The target is an Hpt domain-containing protein from Hyphomicrobiales.

Target sequence: MAAFNIACEAPDSGPTPRPSGDRPIDLVHLAKQTGGDKNLEAEVLTIFAKQIRKAVHELPGLSGNAQVRLAHTIAGSAKGVGAFEVARTAEAIENKPGQARLLTAFTKAVVSVDSFIIGLNR

Starting nanobody binder, numbered sequentially: EVKLVESGGGLVQPGGSLRLSCAASGSVRLLAKIGWYRQTPGKQRDLVADIQRSGIIKYGDSVKGRFTISRDNTKNTVYLQMNSLKPEDTAVYYCYGKSIFGADYWGQGTQVTVSS

The predicted pose of the binder on its target:
Amino acid sequence: MAAFNIACEAPDSGPTPRPSGDRPIDLVHLAKQTGGDKNLEAEVLTIFAKQIRKAVHELPGLSGNAQVRLAHTIAGSAKGVGAFEVARTAEAIENKPGQARLLTAFTKAVVSVDSFIIGLNR
Amino acid sequence: EVKLVESGGGLVQPGGSLRLSCAASGSVRLLAKIGWYRQTPGKQRDLVADIQRSGIIKYGDSVKGRFTISRDNTKNTVYLQMNSLKPEDTAVYYCYGKSIFGADYWGQGTQVTVSS
């Protein structure tokens, strides 16, 4: 028995504030999610970086529902770690798949996050 | 992937107590929060209590002061101590976890019945 008919847990609604508006990842949000565990933060960011790099490569070759599903997954993960611009650009693709300018905006957001993560590891 | 297994449900008289347990296994380190929901017939699931990884605890209004959630990180187990039980607490109680990446995990549920 794995499934339930009704789920009424209200997940966090989408991102609203940008307290540190210039950073690609909201580190306050990430610290809350990880309980301040720096080793877990590093592991989470490593997993996320691999996920979004893979998405940049895969999204242009997908179409229709496949592109929407991947974009939806990336948006959820990005919200969870606090990469809210990646989340917003992924949501845009989810809403209007197959548009090159949206893929370009997503890639730009991913590059910004990837560079930020690399800088944290130094 | 996270697996959640509840235990400790049963039949109890009004005013009595029960302690529920939820054993978590798998990628438990990636959970952002874990807790309990309950569902009465014909109703949606309601929050009973949860613990965020940060240690912040939240209770549903109807159980505050009577129920206590706690966590043993060495055993990957979350407990719900339910005191001063009322017939209105009769429900299926579900362990719930949410990953840092947004995935939801549910246990199978355990029945709690408060009746004379």

All structures and binding outcomes here are computed predictions, not measurements.

## Step 1: S54E

The binder's S54, in CDR2, only grazes target K32 and G35. Does S54E undermine what the starting design already does well?

Yes, predicted binding is weaker. Glutamate makes the same faint contacts and binder L30 gains one with target I47, so the contacts don't explain the loss. The starting design remains the template, the best design so far, on which the next substitution is made.

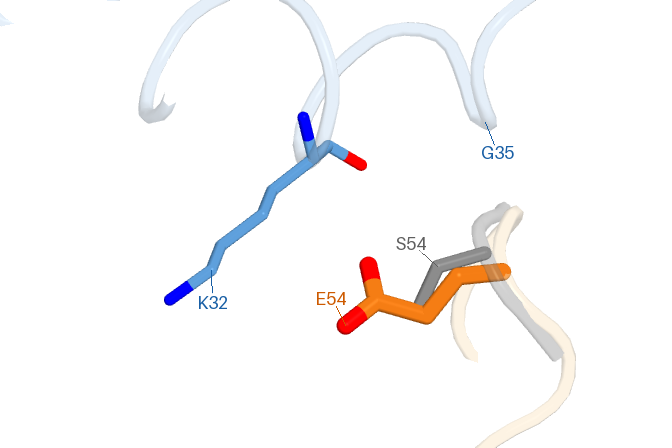
S54E near target K32 and G35, with the old side chain gray, the new one orange and target residues blue. Here and below, any dashes link polar atoms that lie close in one sampled model; a bond that most other predictions lack is treated as absent in the text.

## Step 2: R53N

R53, in the binder's CDR2, rests against target T34, G35 and L40. Would R53N strengthen the grip?

Yes, it strengthens modelled binding and joins the template. Asparagine contacts target T34 and hydrogen-bonds to the backbone of Q33, which probably suits a short amide. Elsewhere, binder R29 moves its salt bridge from target E43 to D37 and meets target L40, a contact that binder I100 loses.

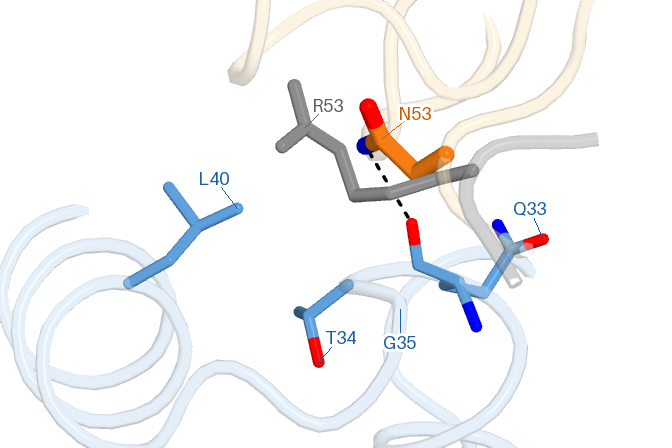
R53N beside target Q33, T34, G35 and L40.

## Step 3: N53Y

Were the binder to carry N53Y, replacing the asparagine that engages target Q33 and T34, how would it fare?

Far worse than the template, the prediction suggests, so N53 stays. Tyrosine contacts target T34, G35 and L40 and hydrogen-bonds to D37, while binder R29 swings back to target E43. The bond to the target's Q33 backbone disappears, as does binder I100's contact with Q33, suggesting that bulk here disrupts a close fit.

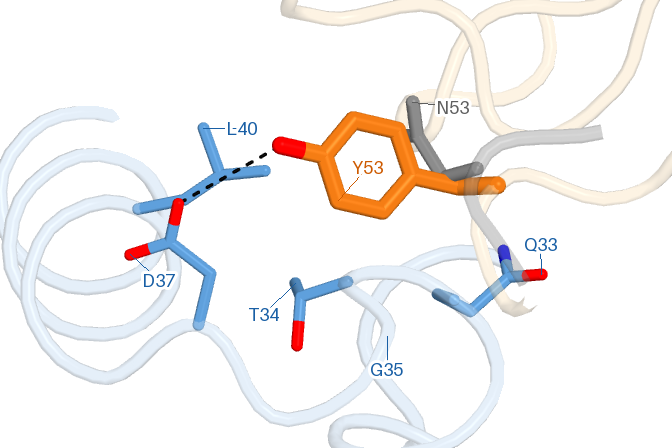
N53Y beside target Q33, T34, G35, D37 and L40.

## Step 4: L30Y

L30, in the binder's CDR1, just skims target L40, E43, V44 and I47. How would you describe the impact of L30Y?

Positive, according to the prediction, and Y30 enters the template. Tyrosine lies firmly against those residues and hydrogen-bonds to E43. Binder R29 also regains its salt bridge with target E43, while binder F101 loses contact with target F48. The ring probably covers this largely hydrophobic helix face better than leucine.

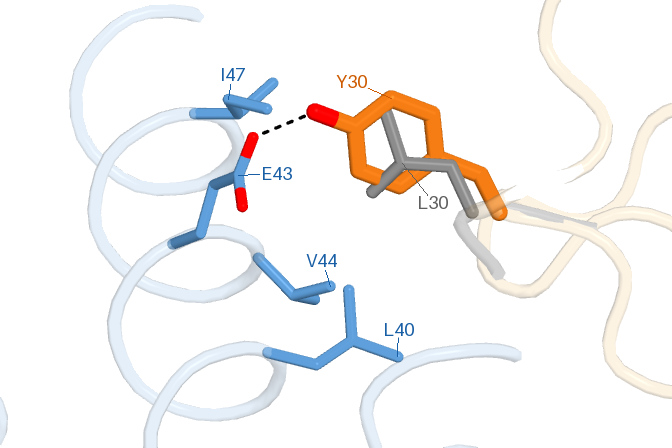
L30Y against target L40, E43, V44 and I47.

## Step 5: F101W

F101, in the binder's CDR3, sits against target V44, I47 and V81, and its backbone hydrogen-bonds to target S77. What would you expect from F101W?

Expect weaker binding, so the template keeps F101. Tryptophan contacts target V44, I47 and S77, but loses V81 and the backbone-to-backbone part of the bonding to S77. Its larger ring may fit the space less well.

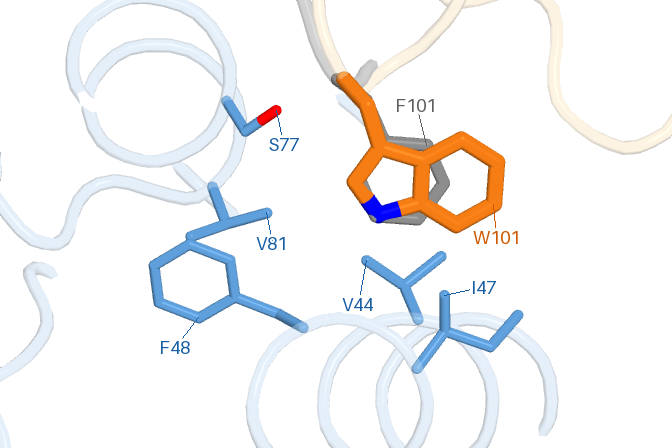
F101W among target V44, I47, F48, S77 and V81.

## Step 6: I100R

I100, in the binder's CDR3, nestles against target Q33 and V44. Which direction does binding move with I100R?

Sharply downward in the prediction, and I100 stays. The variant cannot be placed reliably on the target, so its contacts are unknown. A long, charged side chain plausibly suits this partly hydrophobic spot poorly.

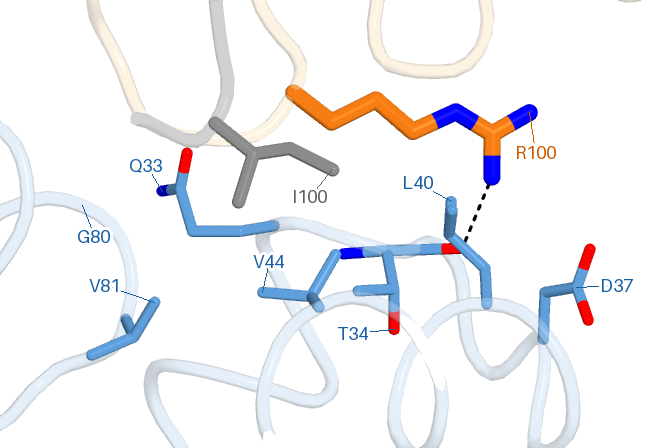
I100R with target Q33, T34, D37, L40, V44, G80 and V81.

## Step 7: S54D

Binder S54 now leans on target K32. Does S54D undermine the template?

No, it keeps pace in predicted binding, though it is not carried forward. Aspartate only brushes target K32 and G35. It forms no salt bridge with the lysine, which may be why the charge adds nothing.

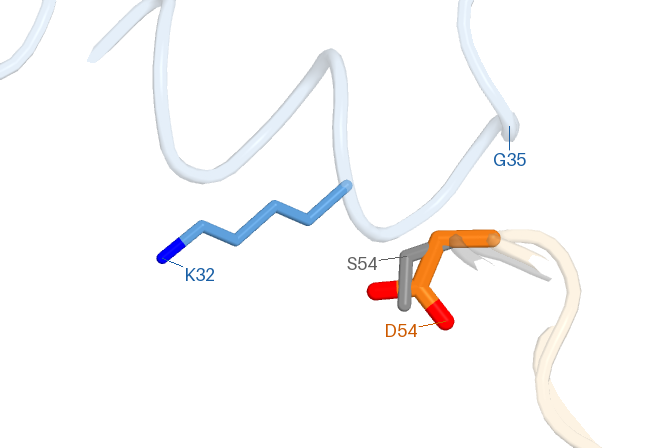
S54D near target K32 and G35.

## Step 8: F101I

Binder F101 contacts target V44, I47 and V81 and bonds to S77. Would F101I tighten the hold?

No, it loosens the computed grip and is set aside. Isoleucine touches target V44, I47, F48, Q51 and S77, but all hydrogen bonding to S77 is gone. Branching so near the backbone may disturb the loop's position.

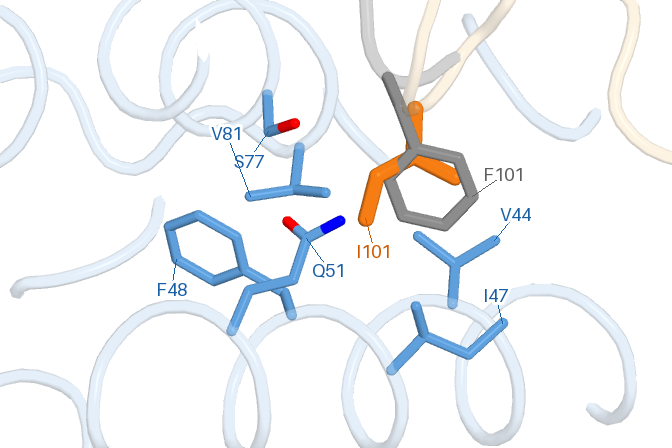
F101I among target V44, I47, F48, Q51, S77 and V81.

## Step 9: A32H

A32, in the binder's CDR1, scarcely reaches target Q33. Were the binder to carry A32H, how would it fare?

Likely on par with the template in predicted binding, so A32 remains. Histidine rests against target Q33 and hydrogen-bonds to it. The cost of stripping water from these polar groups may cancel the benefit.

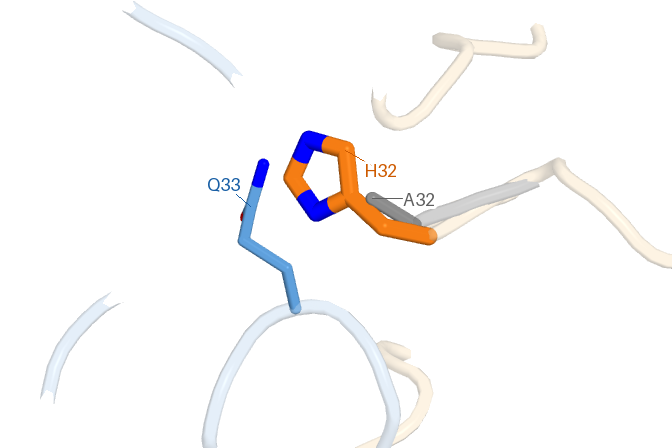
A32H beside target Q33.

## Step 10: R29F

R29, in the binder's CDR1, lies along target L40 and forms a salt bridge with E43. How would you describe the impact of R29F?

Strongly negative, as modelled, and R29 stays. Phenylalanine keeps the contact with target L40 but cannot pair with an acidic side chain. The lost charge pairing is the likely cause.

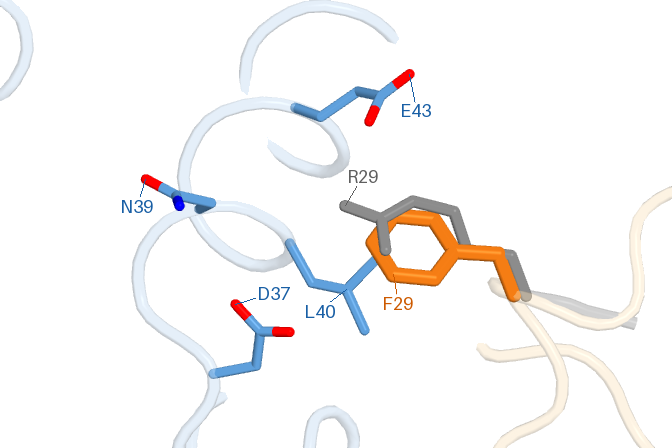
R29F near target D37, N39, L40 and E43.

## Step 11: I100L

Binder I100 presses on target Q33 and V44. What would you expect if I100L were applied?

Expect much weaker binding, leaving the template unchanged. The binder shifts on the target, and leucine meets Q33, T34 and L40 while losing V44. Since leucine and isoleucine are hydrophobic isomers, shape seems to matter here.

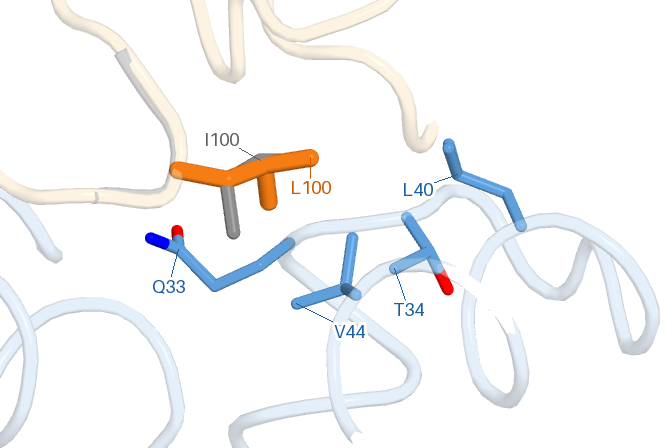
I100L with target Q33, T34, L40 and V44, the old binder overlaid on the new pose.

## Step 12: F101L

With binder F101 touching target V44, I47 and V81 and bonding to S77, which way does F101L move binding?

Nowhere; predicted binding stays flat, and F101 is retained. Leucine contacts target V44, I47 and F48 and keeps a hydrogen bond from its backbone to S77, while binder I100 gains target L40. Apparently neither an aromatic ring nor the V81 contact is essential.

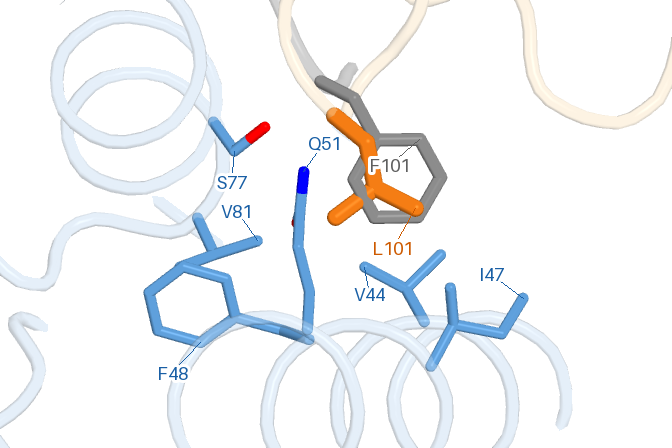
F101L among target V44, I47, F48, Q51, S77 and V81.

## Step 13: I100Y

Does I100Y, replacing the binder's isoleucine against target Q33 and V44, undermine the template?

Yes, severely in the prediction, and it is dropped. Tyrosine contacts target Q33, T34, L40 and V44 and bonds to Q33's backbone, but binder N53 loses its own bond there. Binder F101 gains a backbone hydrogen bond to target Q51 while losing one to S77, along with its V81 contact. The ring seems to gain contacts at its neighbours' expense.

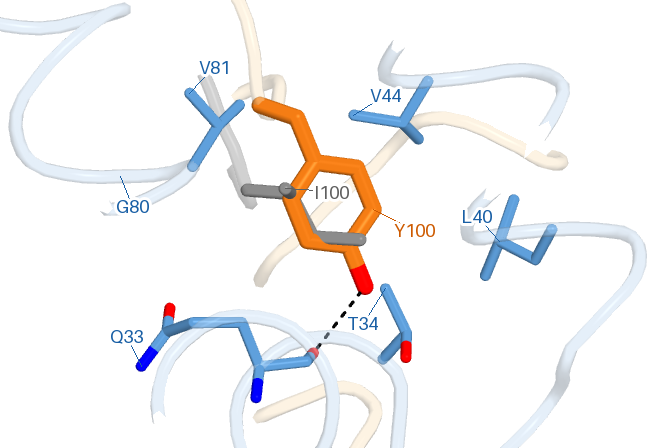
I100Y among target Q33, T34, L40, V44, G80 and V81.

## Step 14: I100Q

Would I100Q, putting an amide where the binder's isoleucine meets target Q33 and V44, strengthen the grip?

No, the predicted grip is far weaker, and I100 stays. No dependable binding arrangement emerges, so contacts cannot be read. A flexible polar side chain probably cannot reproduce isoleucine's compact hydrophobic fit.

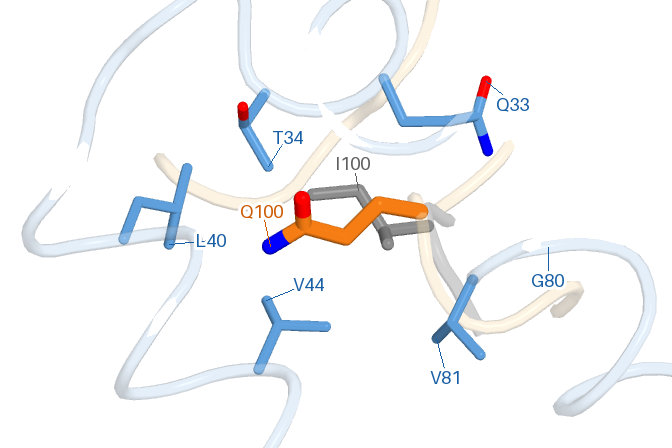
I100Q overlaid on the earlier design's pose, with target Q33, T34, L40, V44, G80 and V81.

## Step 15: G102A

G102, in the binder's CDR3, makes glancing contact with target G76. Were the binder to carry G102A, how would it compare?

About level with the template, as computed, so G102 is kept. Alanine settles against target G76. There seems to be room for a methyl group, but little to gain from it.

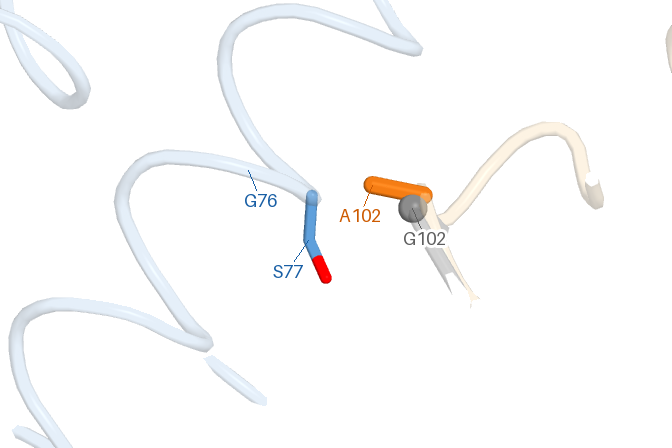
G102A near target G76 and S77, the old binder overlaid on the new pose.

## Step 16: Y30W

Binder Y30 covers target L40, E43, V44 and I47 and hydrogen-bonds to E43. How would you describe the effect of Y30W?

Negative for predicted binding, and Y30 remains. Tryptophan touches the same target residues without the hydrogen bond. Its bulkier ring may sit less comfortably on the helix, though the contacts alone don't settle the cause.

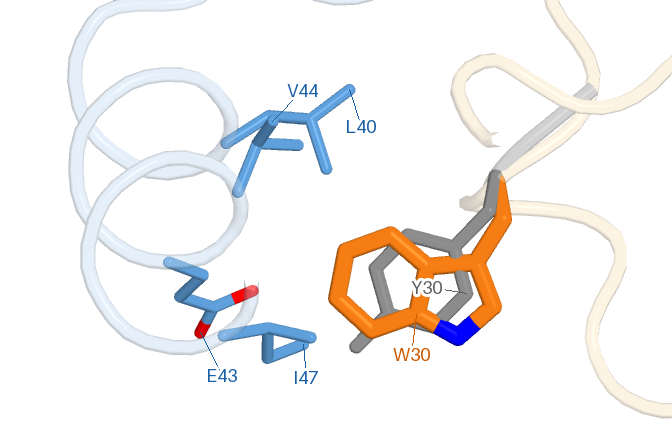
Y30W against target L40, E43, V44 and I47.

## Step 17: Y30F

Binder Y30 lays its ring on target L40, E43, V44 and I47, with its hydroxyl bonded to E43. What would you expect from Y30F?

Expect roughly unchanged binding, with Y30 staying in the template. Phenylalanine keeps the ring contacts without the hydrogen bond, and binder R29 loses contact with target L40. This suggests that ring size and fit matter more than the hydroxyl.

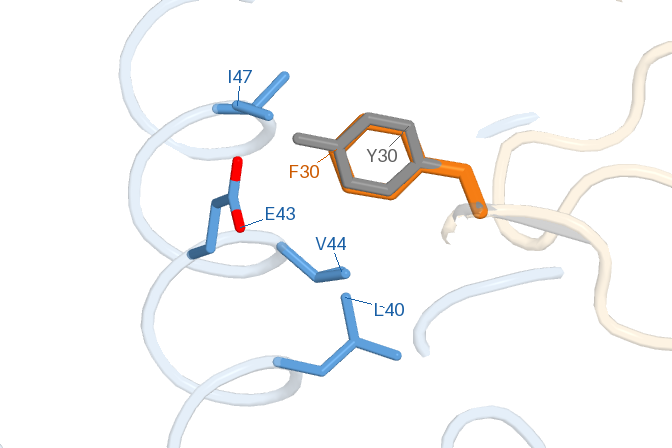
Y30F against target L40, E43, V44 and I47.

## Which design comes out best?

The nanobody carrying R53N and L30Y is predicted to bind far better than the starting design, with moderate confidence in its modelled interface.

Final sequence: EVKLVESGGGLVQPGGSLRLSCAASGSVRYLAKIGWYRQTPGKQRDLVADIQNSGIIKYGDSVKGRFTISRDNTKNTVYLQMNSLKPEDTAVYYCYGKSIFGADYWGQGTQVTVSS

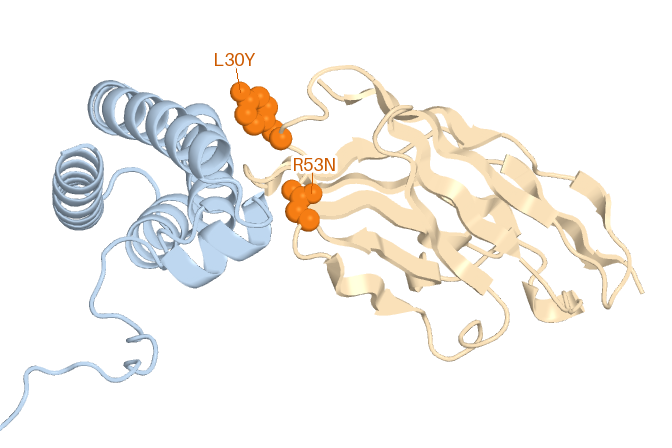
The final complex, with the target pale blue, the binder pale orange and the substituted side chains Y30 and N53 as orange spheres.

## What does this target want from a binder?

The predictions favor well-fitted hydrophobic side chains over target L40, V44 and I47. Binder position 30 does best with tyrosine or phenylalanine, and position 101 with phenylalanine or leucine, its backbone bonded to target S77. Position 100 looks the most demanding: leucine, tyrosine, glutamine and arginine all fall far short of isoleucine.

Around that core, they favor binder R29 paired with target E43, and a compact N53 bonded to the backbone of target Q33. They argue against tryptophan at binder positions 30 and 101, isoleucine at 101, bulky residues at 53, phenylalanine at 29 and glutamate at 54. The binder's A32H, S54D and G102A are tolerated but bring no predicted gain.